The target was Migration and invasion enhancer 1.

Target sequence: MSQREELNQKPHVDIEYCNVCNSKPQCLELAGLIREQIPEAEVVCRTGRRGSFEVQINDTLVHSKLSSLAFPRYEEVVQNVRNARDGLPVNKVTEQPITDCVVQ

Starting nanobody, numbered sequentially along its chain: EVQVVESGGGLVQPGGSLRLSCAASGFSFSISYNAIAWYRQAPGNQHERVAIIDDDGEALYPDSVKGRFTISRDNAKNTGYLQMNSLKSEDTAVYYCARIVQDEYTGEVDIYWGQGTQVTVSS

Modelled complex:
């Protein structure tokens, strides 16, 4: 297999969110924005840990609300998915100040 | 074939109201979740999300429209609504409905867009 020709042609994005925190709309909005701009991407929203909003791209964690106590900047997540599609490195999303976060 | 069709746009005076509708049809797979979102785009601006509602009725709004816009849904008719009150000239835009659906089996999310409806707020 030529890894160069097949790397990240279909990025897989997994978003773990907290259902009891009412974070499903945030997950679906982010997923929809990713799909709009990167139609090749597969995006999955799944319920998980309390307080979570954990974004993985091809099994690389790029954002953790459990750690940062903030939702990610959506535009940076989309750029990371685009990078993954294009075979470029993915990086951690910029953390936001904790002023607009809903704790838990 | 999935279809998403907006209606209800038009010309309205400042302070007026409009109600947009978003009818959808043609889903041929099992859907565990179906969110309805409204976005708008004015000339020279980026797309702005103005409302999203999940199938449990949880809704989110940006500060720019909070208190003036209300999203709702009628699941029996597979139709979403955006009630826009106290309209301002800066609300002038093309409004797009999106249906964000989650496959029951895989959890995979996909999005379906309408073609947009023009809202113009002018005296």
């Amino acid at each position: 297999m030529s890894q160069r020709e097949e790397l990240n042609q279909k990025p897989h994005v997994d978003i773990e969110y907290c259902n009891v925190c009412n974070s499903k709309p945030q997950c679906l909005e982010l997923a929809g924005l990713i799909r709009e701009q990167i139609p090749e991407a597969e995006v999955v929203c799944r319920t998980g840990r309390r307080g979570s909003f954990e974004v993985q791209i091809n099994d690389t964690l790029v954002h953790s609300k459990l750690s940062s106590l903030a939702f990610p900047r959506y535009e940076e997540v989309v750029q990371n998915v685009r990078n993954a599609r294009d075979g470029l490195p993915v990086n951690k999303v910029t953390e936001q100040p904790i002023t607009d976060c809903v704790v838990q | 074939e999935v279809q998403v069709v907006e209606s209800g746009g038009g010309l309205v005076q400042p302070g007026g109201s409009l109600r947009l509708s978003c009818a959808a049809s043609g889903f041929s797979f099992s859907i565990s979740y179906n969110a309805i979102a409204w976005y708008r785009q004015a000339p020279g601006n980026q797309h702005e999300r103005v409302a999203i509602i999940d199938d449990d009725g949880e809704a989110l709004y940006p500060d720019s429209v909070k208190g003036r816009f209300t999203i709702s849904r009628d699941n029996a008719k597979n139709t979403g609504y955006l009630q826009m009150n106290s309209l301002k000239s800066e609300d002038t835009a093309v409004y797009y409905c999106a249906r964000i659906v989650q496959d029951e089996y895989t959890g995979e999310v996909d999005i379906y867009w309408g073609q947009g409806t023009q809202v113009t707020v002018s005296s």

Every structure and binding outcome here was predicted from a modeled interface, not measured.

## Variant 1: I111->T

We begin in the binder's CDR3 loop, where I111->T replaced an isoleucine resting against target G32. Computed binding went down. The variant could not be placed with confidence, but glycine leaves a helix surface exposed, and the smaller, more polar threonine probably covered it less well.

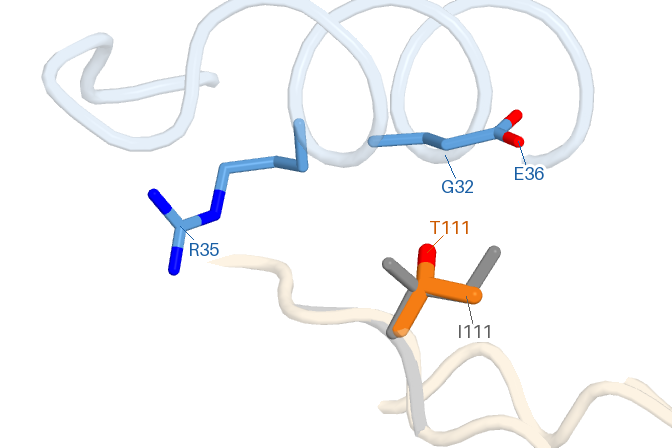
I111->T laid onto the earlier pose, with the old side chain gray, the new one orange, and target G32, R35 and E36 blue. Each close-up shows one of several predicted models, with close polar atoms joined by dashes; some don't hold up in repeat predictions, and the text doesn't count them.

## Variant 2: D54->W

Over in CDR2, D54 lay against target P25. With D54->W, computed binding fell. No reliable pose emerged, so we can only infer that tryptophan was too bulky for this spot.

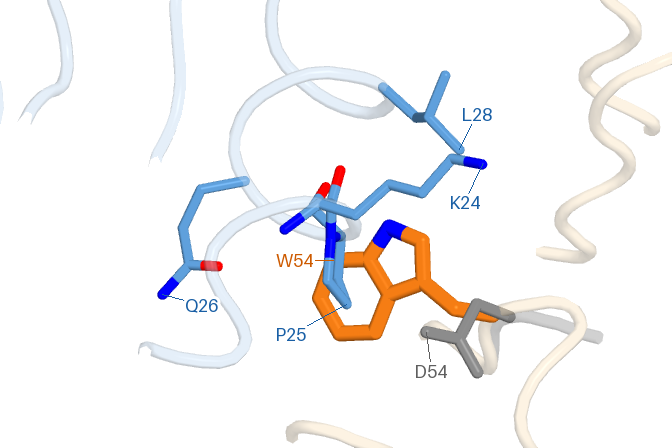
D54->W laid onto the earlier pose, beside target K24, P25, Q26 and L28.

## Variant 3: I100->V

I100->V trimmed a carbon from a CDR3 side chain that touched target L28 and E29. This lowered computed binding and left the pose uncertain. Valine may have been too short to reach the helix.

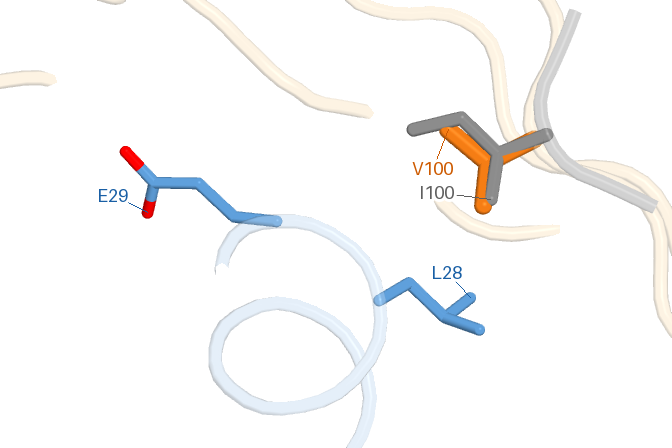
I100->V with target L28 and E29.

## Variant 4: V109->R

Also in CDR3, V109 nestled against target L28 and A31. V109->R sent computed binding down. The new contacts could not be established, but a long, charged side chain plausibly suited this hydrophobic patch poorly.

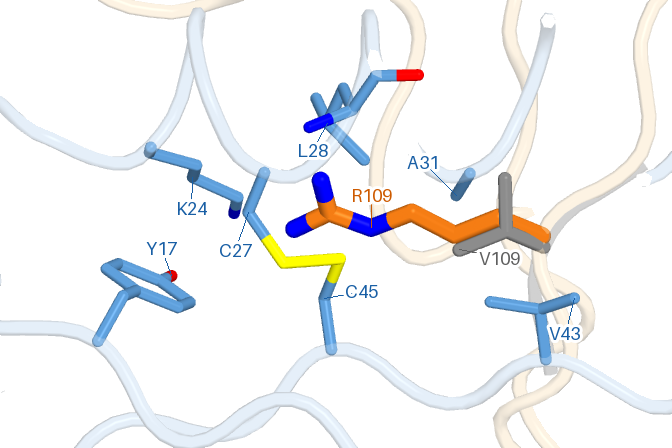
V109->R laid onto the earlier pose, near target L28, A31, V43 and C45.

## Variant 5: L60->F

L60->F put an aromatic ring in CDR2, where leucine had met target P25 and Q26. Computed binding dropped. There was no trustworthy pose, though a rigid ring may have fitted less well than branched leucine.

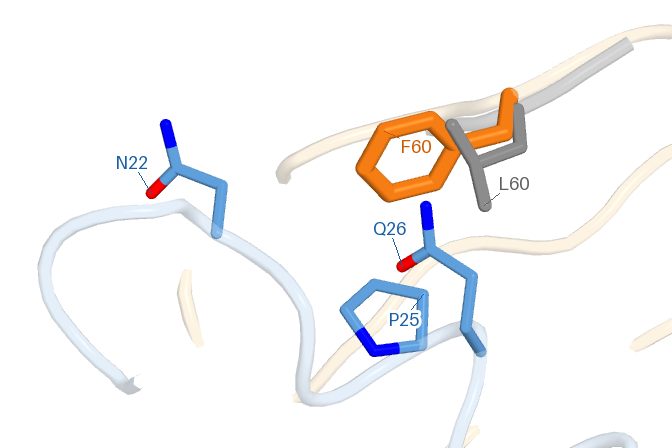
L60->F laid onto the earlier pose, with target N22, P25 and Q26.

## Variant 6: G107->W

G107->W added a large side chain to a CDR3 glycine that only grazed target V43. Computed binding stayed about level, and the substitution was not kept. Tryptophan reached target R46, but that contact brought no evident gain.

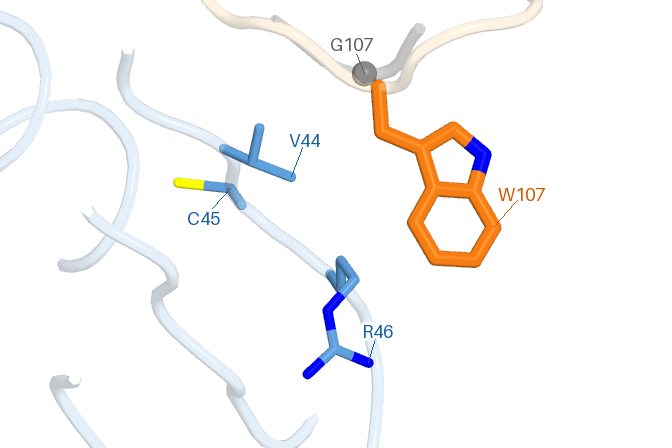
G107->W with target V44, C45 and R46.

## Variant 7: L60->Y

Back at the binder leucine touching target P25 and Q26, the substitution was L60->Y. Computed binding went down, with no dependable pose. Since phenylalanine had also lost ground, the ring was a likelier culprit than the hydroxyl.

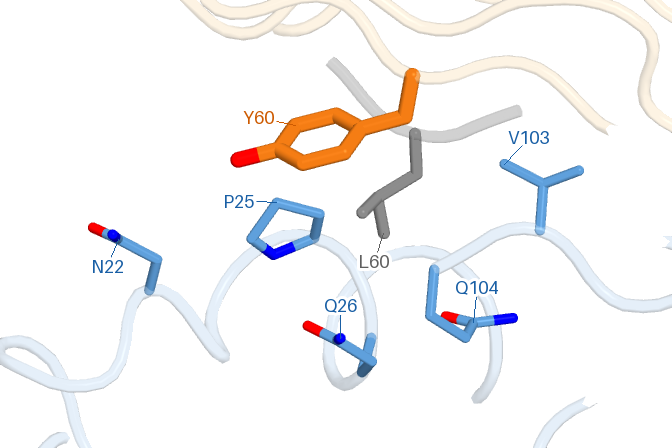
L60->Y near target N22, P25 and Q26.

## Variant 8: I111->K

I111->K gave a positive charge to the binder position covering target G32. The result was lower computed binding and an unresolved placement. Together with threonine, lysine suggested that this site preferred a nonpolar side chain.

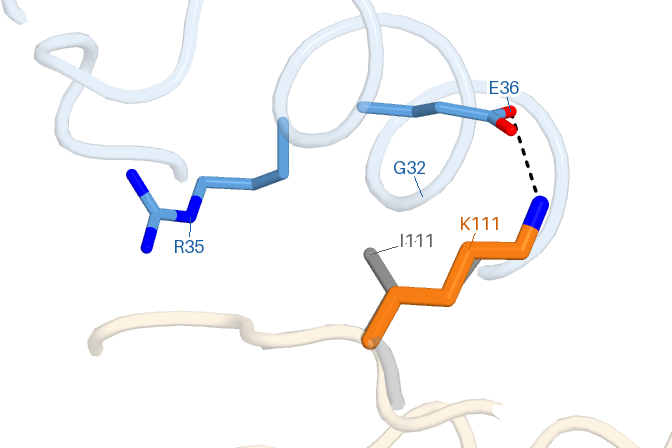
I111->K with target G32, R35 and E36.

## Variant 9: E58->N

The running best was still the starting design, whose CDR2 residue E58 leaned on target N22. With E58->N, computed binding went up sharply, and this variant became the running best.

Asparagine hydrogen-bonded to target N22 and packed against both N22 and P25. Elsewhere, binder A35 gained contact with target L28. The shorter, neutral amide probably let the binder settle closer to the helix.

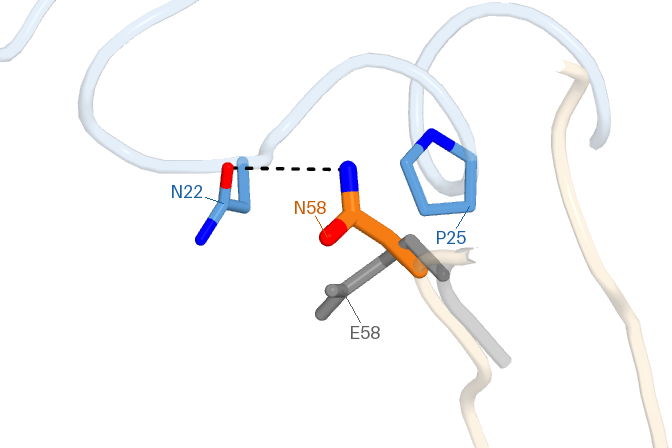
E58->N with target N22 and P25.

## Variant 10: Y33->H and G107->L

This variant paired Y33->H in CDR1 with G107->L in CDR3. In the running best, Y33 had no consistent contact, while G107 brushed target V43, V44 and C45. Computed binding rose, and both substitutions were carried forward.

Histidine touched and hydrogen-bonded to target K24, and leucine lay against target V44. Either the polar contact or the hydrophobic one could have helped, since neither substitution was tested alone.

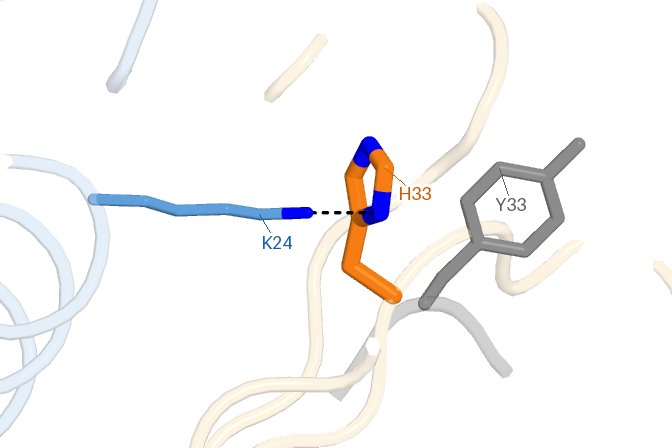
Y33->H with target K24.

## Variant 11: I100->L and D110->A

I100->L and D110->A came together in CDR3, where I100 touched target L28 and D110 formed a salt bridge with target R35. Computed binding fell steeply.

Leucine merely skimmed target L28 and G32, and alanine had no lasting contact. Looser packing and the missing charge pair may both have mattered, but their shares could not be separated.

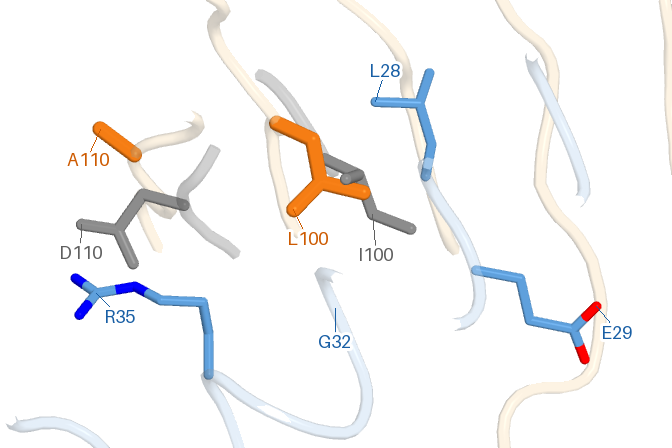
I100->L and D110->A with target L28, E29, G32 and R35.

## Variant 12: I100->Y

I100->Y enlarged that same binder isoleucine beside target L28. Computed binding declined.

Tyrosine reached target L28, E29 and G32, but binder A35, I52 and N58 lost their respective contacts with target L28, E29 and P25. The ring seemed to gain its own contacts by propping the surrounding interface apart.

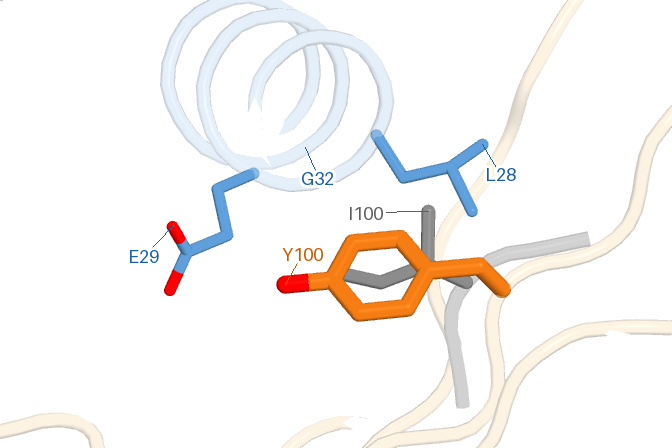
I100->Y with target L28, E29 and G32.

## Variant 13: F29->S and E108->P

F29->S changed a CDR1 residue with no stable target contact. Alongside it, E108->P replaced a CDR3 glutamate lying against the similarly charged target E42. Together they took computed binding down.

Serine stayed out of steady contact, and proline still touched target E42. Binder H33 gained a hydrogen bond to target Y17, and binder I52 met target L28. However, binder L107 and I111 came away from target V44 and E36, and the D110 salt bridge to target R35 disappeared. Proline may have distorted CDR3, although an effect of F29->S could not be excluded.

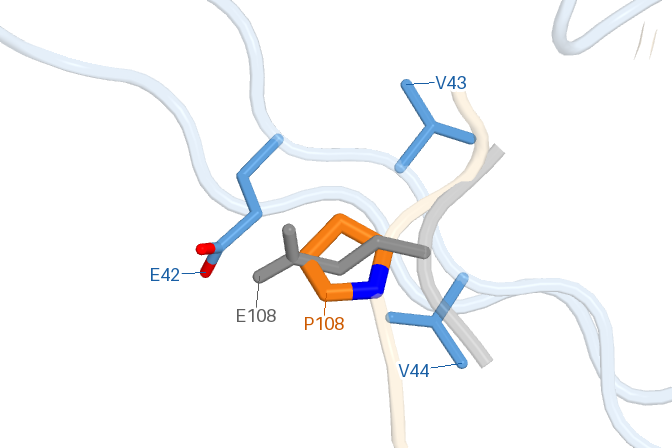
E108->P with target E42, V43 and V44.

## Variant 14: A59->F

In CDR2, A59 made only glancing contact with target Q104. A59->F left computed binding essentially unchanged and was not carried forward. Phenylalanine just brushed target P25, suggesting a position at the edge of the interface.

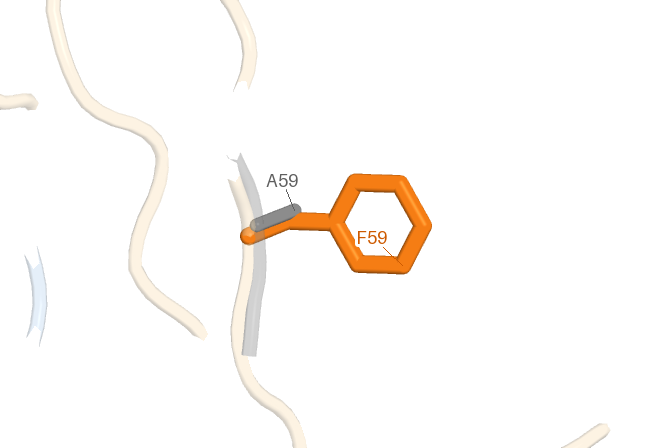
A59->F, with no target residue close enough to be drawn.

## Variant 15: L60->F and V109->A

Here L60->F was combined with V109->A. Binder L60 touched target P25 and Q26, while V109 sat among target L28, A31 and C45 and shared a backbone hydrogen bond with target V43. Computed binding went down by a wide margin.

Phenylalanine retained only target P25. Alanine kept the backbone bond but lost the side-chain packing. L60->F had been unfavorable alone in the starting design, and shrinking the valine probably added to the cost, though that was not isolated.

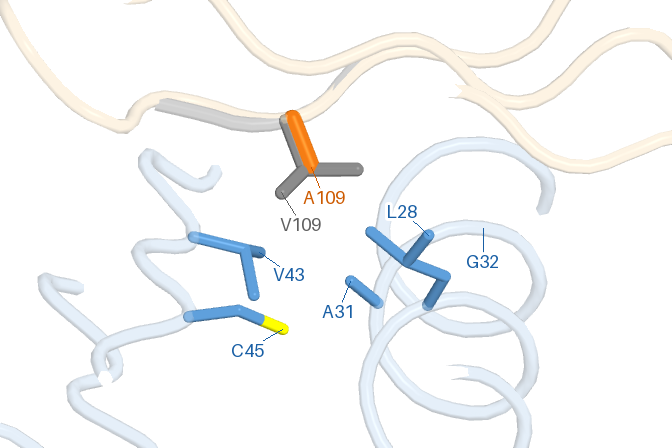
V109->A with target L28, A31, V43 and C45.

## Variant 16: E108->L

E108->L replaced the binder glutamate that sat against negatively charged target E42. Computed binding went up, making this the running best.

Leucine still packed against target E42, presumably without the repulsion. Proline had also removed the charge, but it constrained the backbone and came with another substitution.

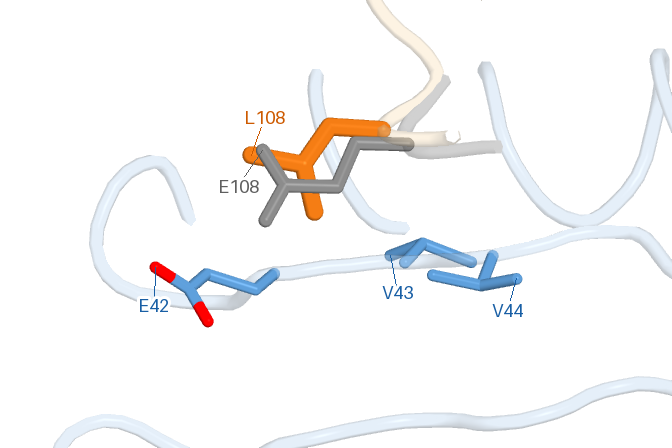
E108->L with target E42, V43 and V44.

## What the predictions favored

The best design overall carried Y33->H, E58->N, G107->L and E108->L, and its computed binding stood far above that of the start.

Final sequence: EVQVVESGGGLVQPGGSLRLSCAASGFSFSISHNAIAWYRQAPGNQHERVAIIDDDGNALYPDSVKGRFTISRDNAKNTGYLQMNSLKSEDTAVYYCARIVQDEYTLLVDIYWGQGTQVTVSS

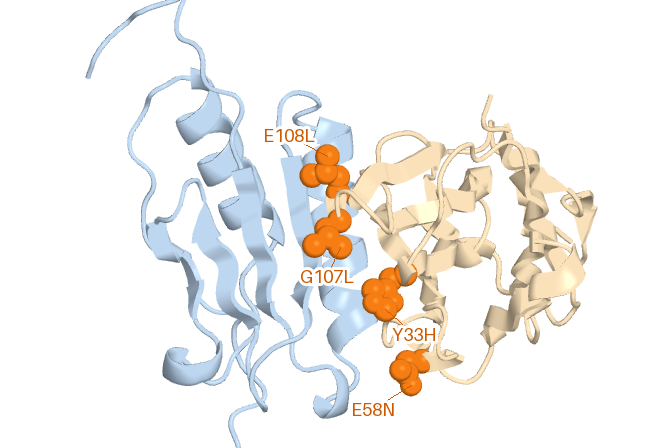
The final complex, with the target pale blue, the binder pale orange and the side chains that differ from the start as orange spheres.

So what did this target want? Along its helix, the predictions favored closely fitting aliphatic side chains: binder L60 on target P25 and Q26, I100 on target L28, V109 among target L28, A31 and C45, and I111 over target G32. Beside the target's strand, they favored leucine at binder position 108, next to target E42. Binder L107 and H33 were supported only as a pair.

Around this packing, the models favored matched polar partners, most clearly binder N58 with target N22. The final model also held salt bridges from binder D110 to target R35, R49 to target E29, and D55 and D56 to target K24, though none was tested alone.

On the binder, the predictions argued against aromatic bulk at 54, 60 and 100, a shorter side chain at 100, arginine at 109, polar residues at 111 and a negative charge at 108. Less certainly, because they came in paired substitutions, they also disfavored proline at 108 and alanine at 109 or 110.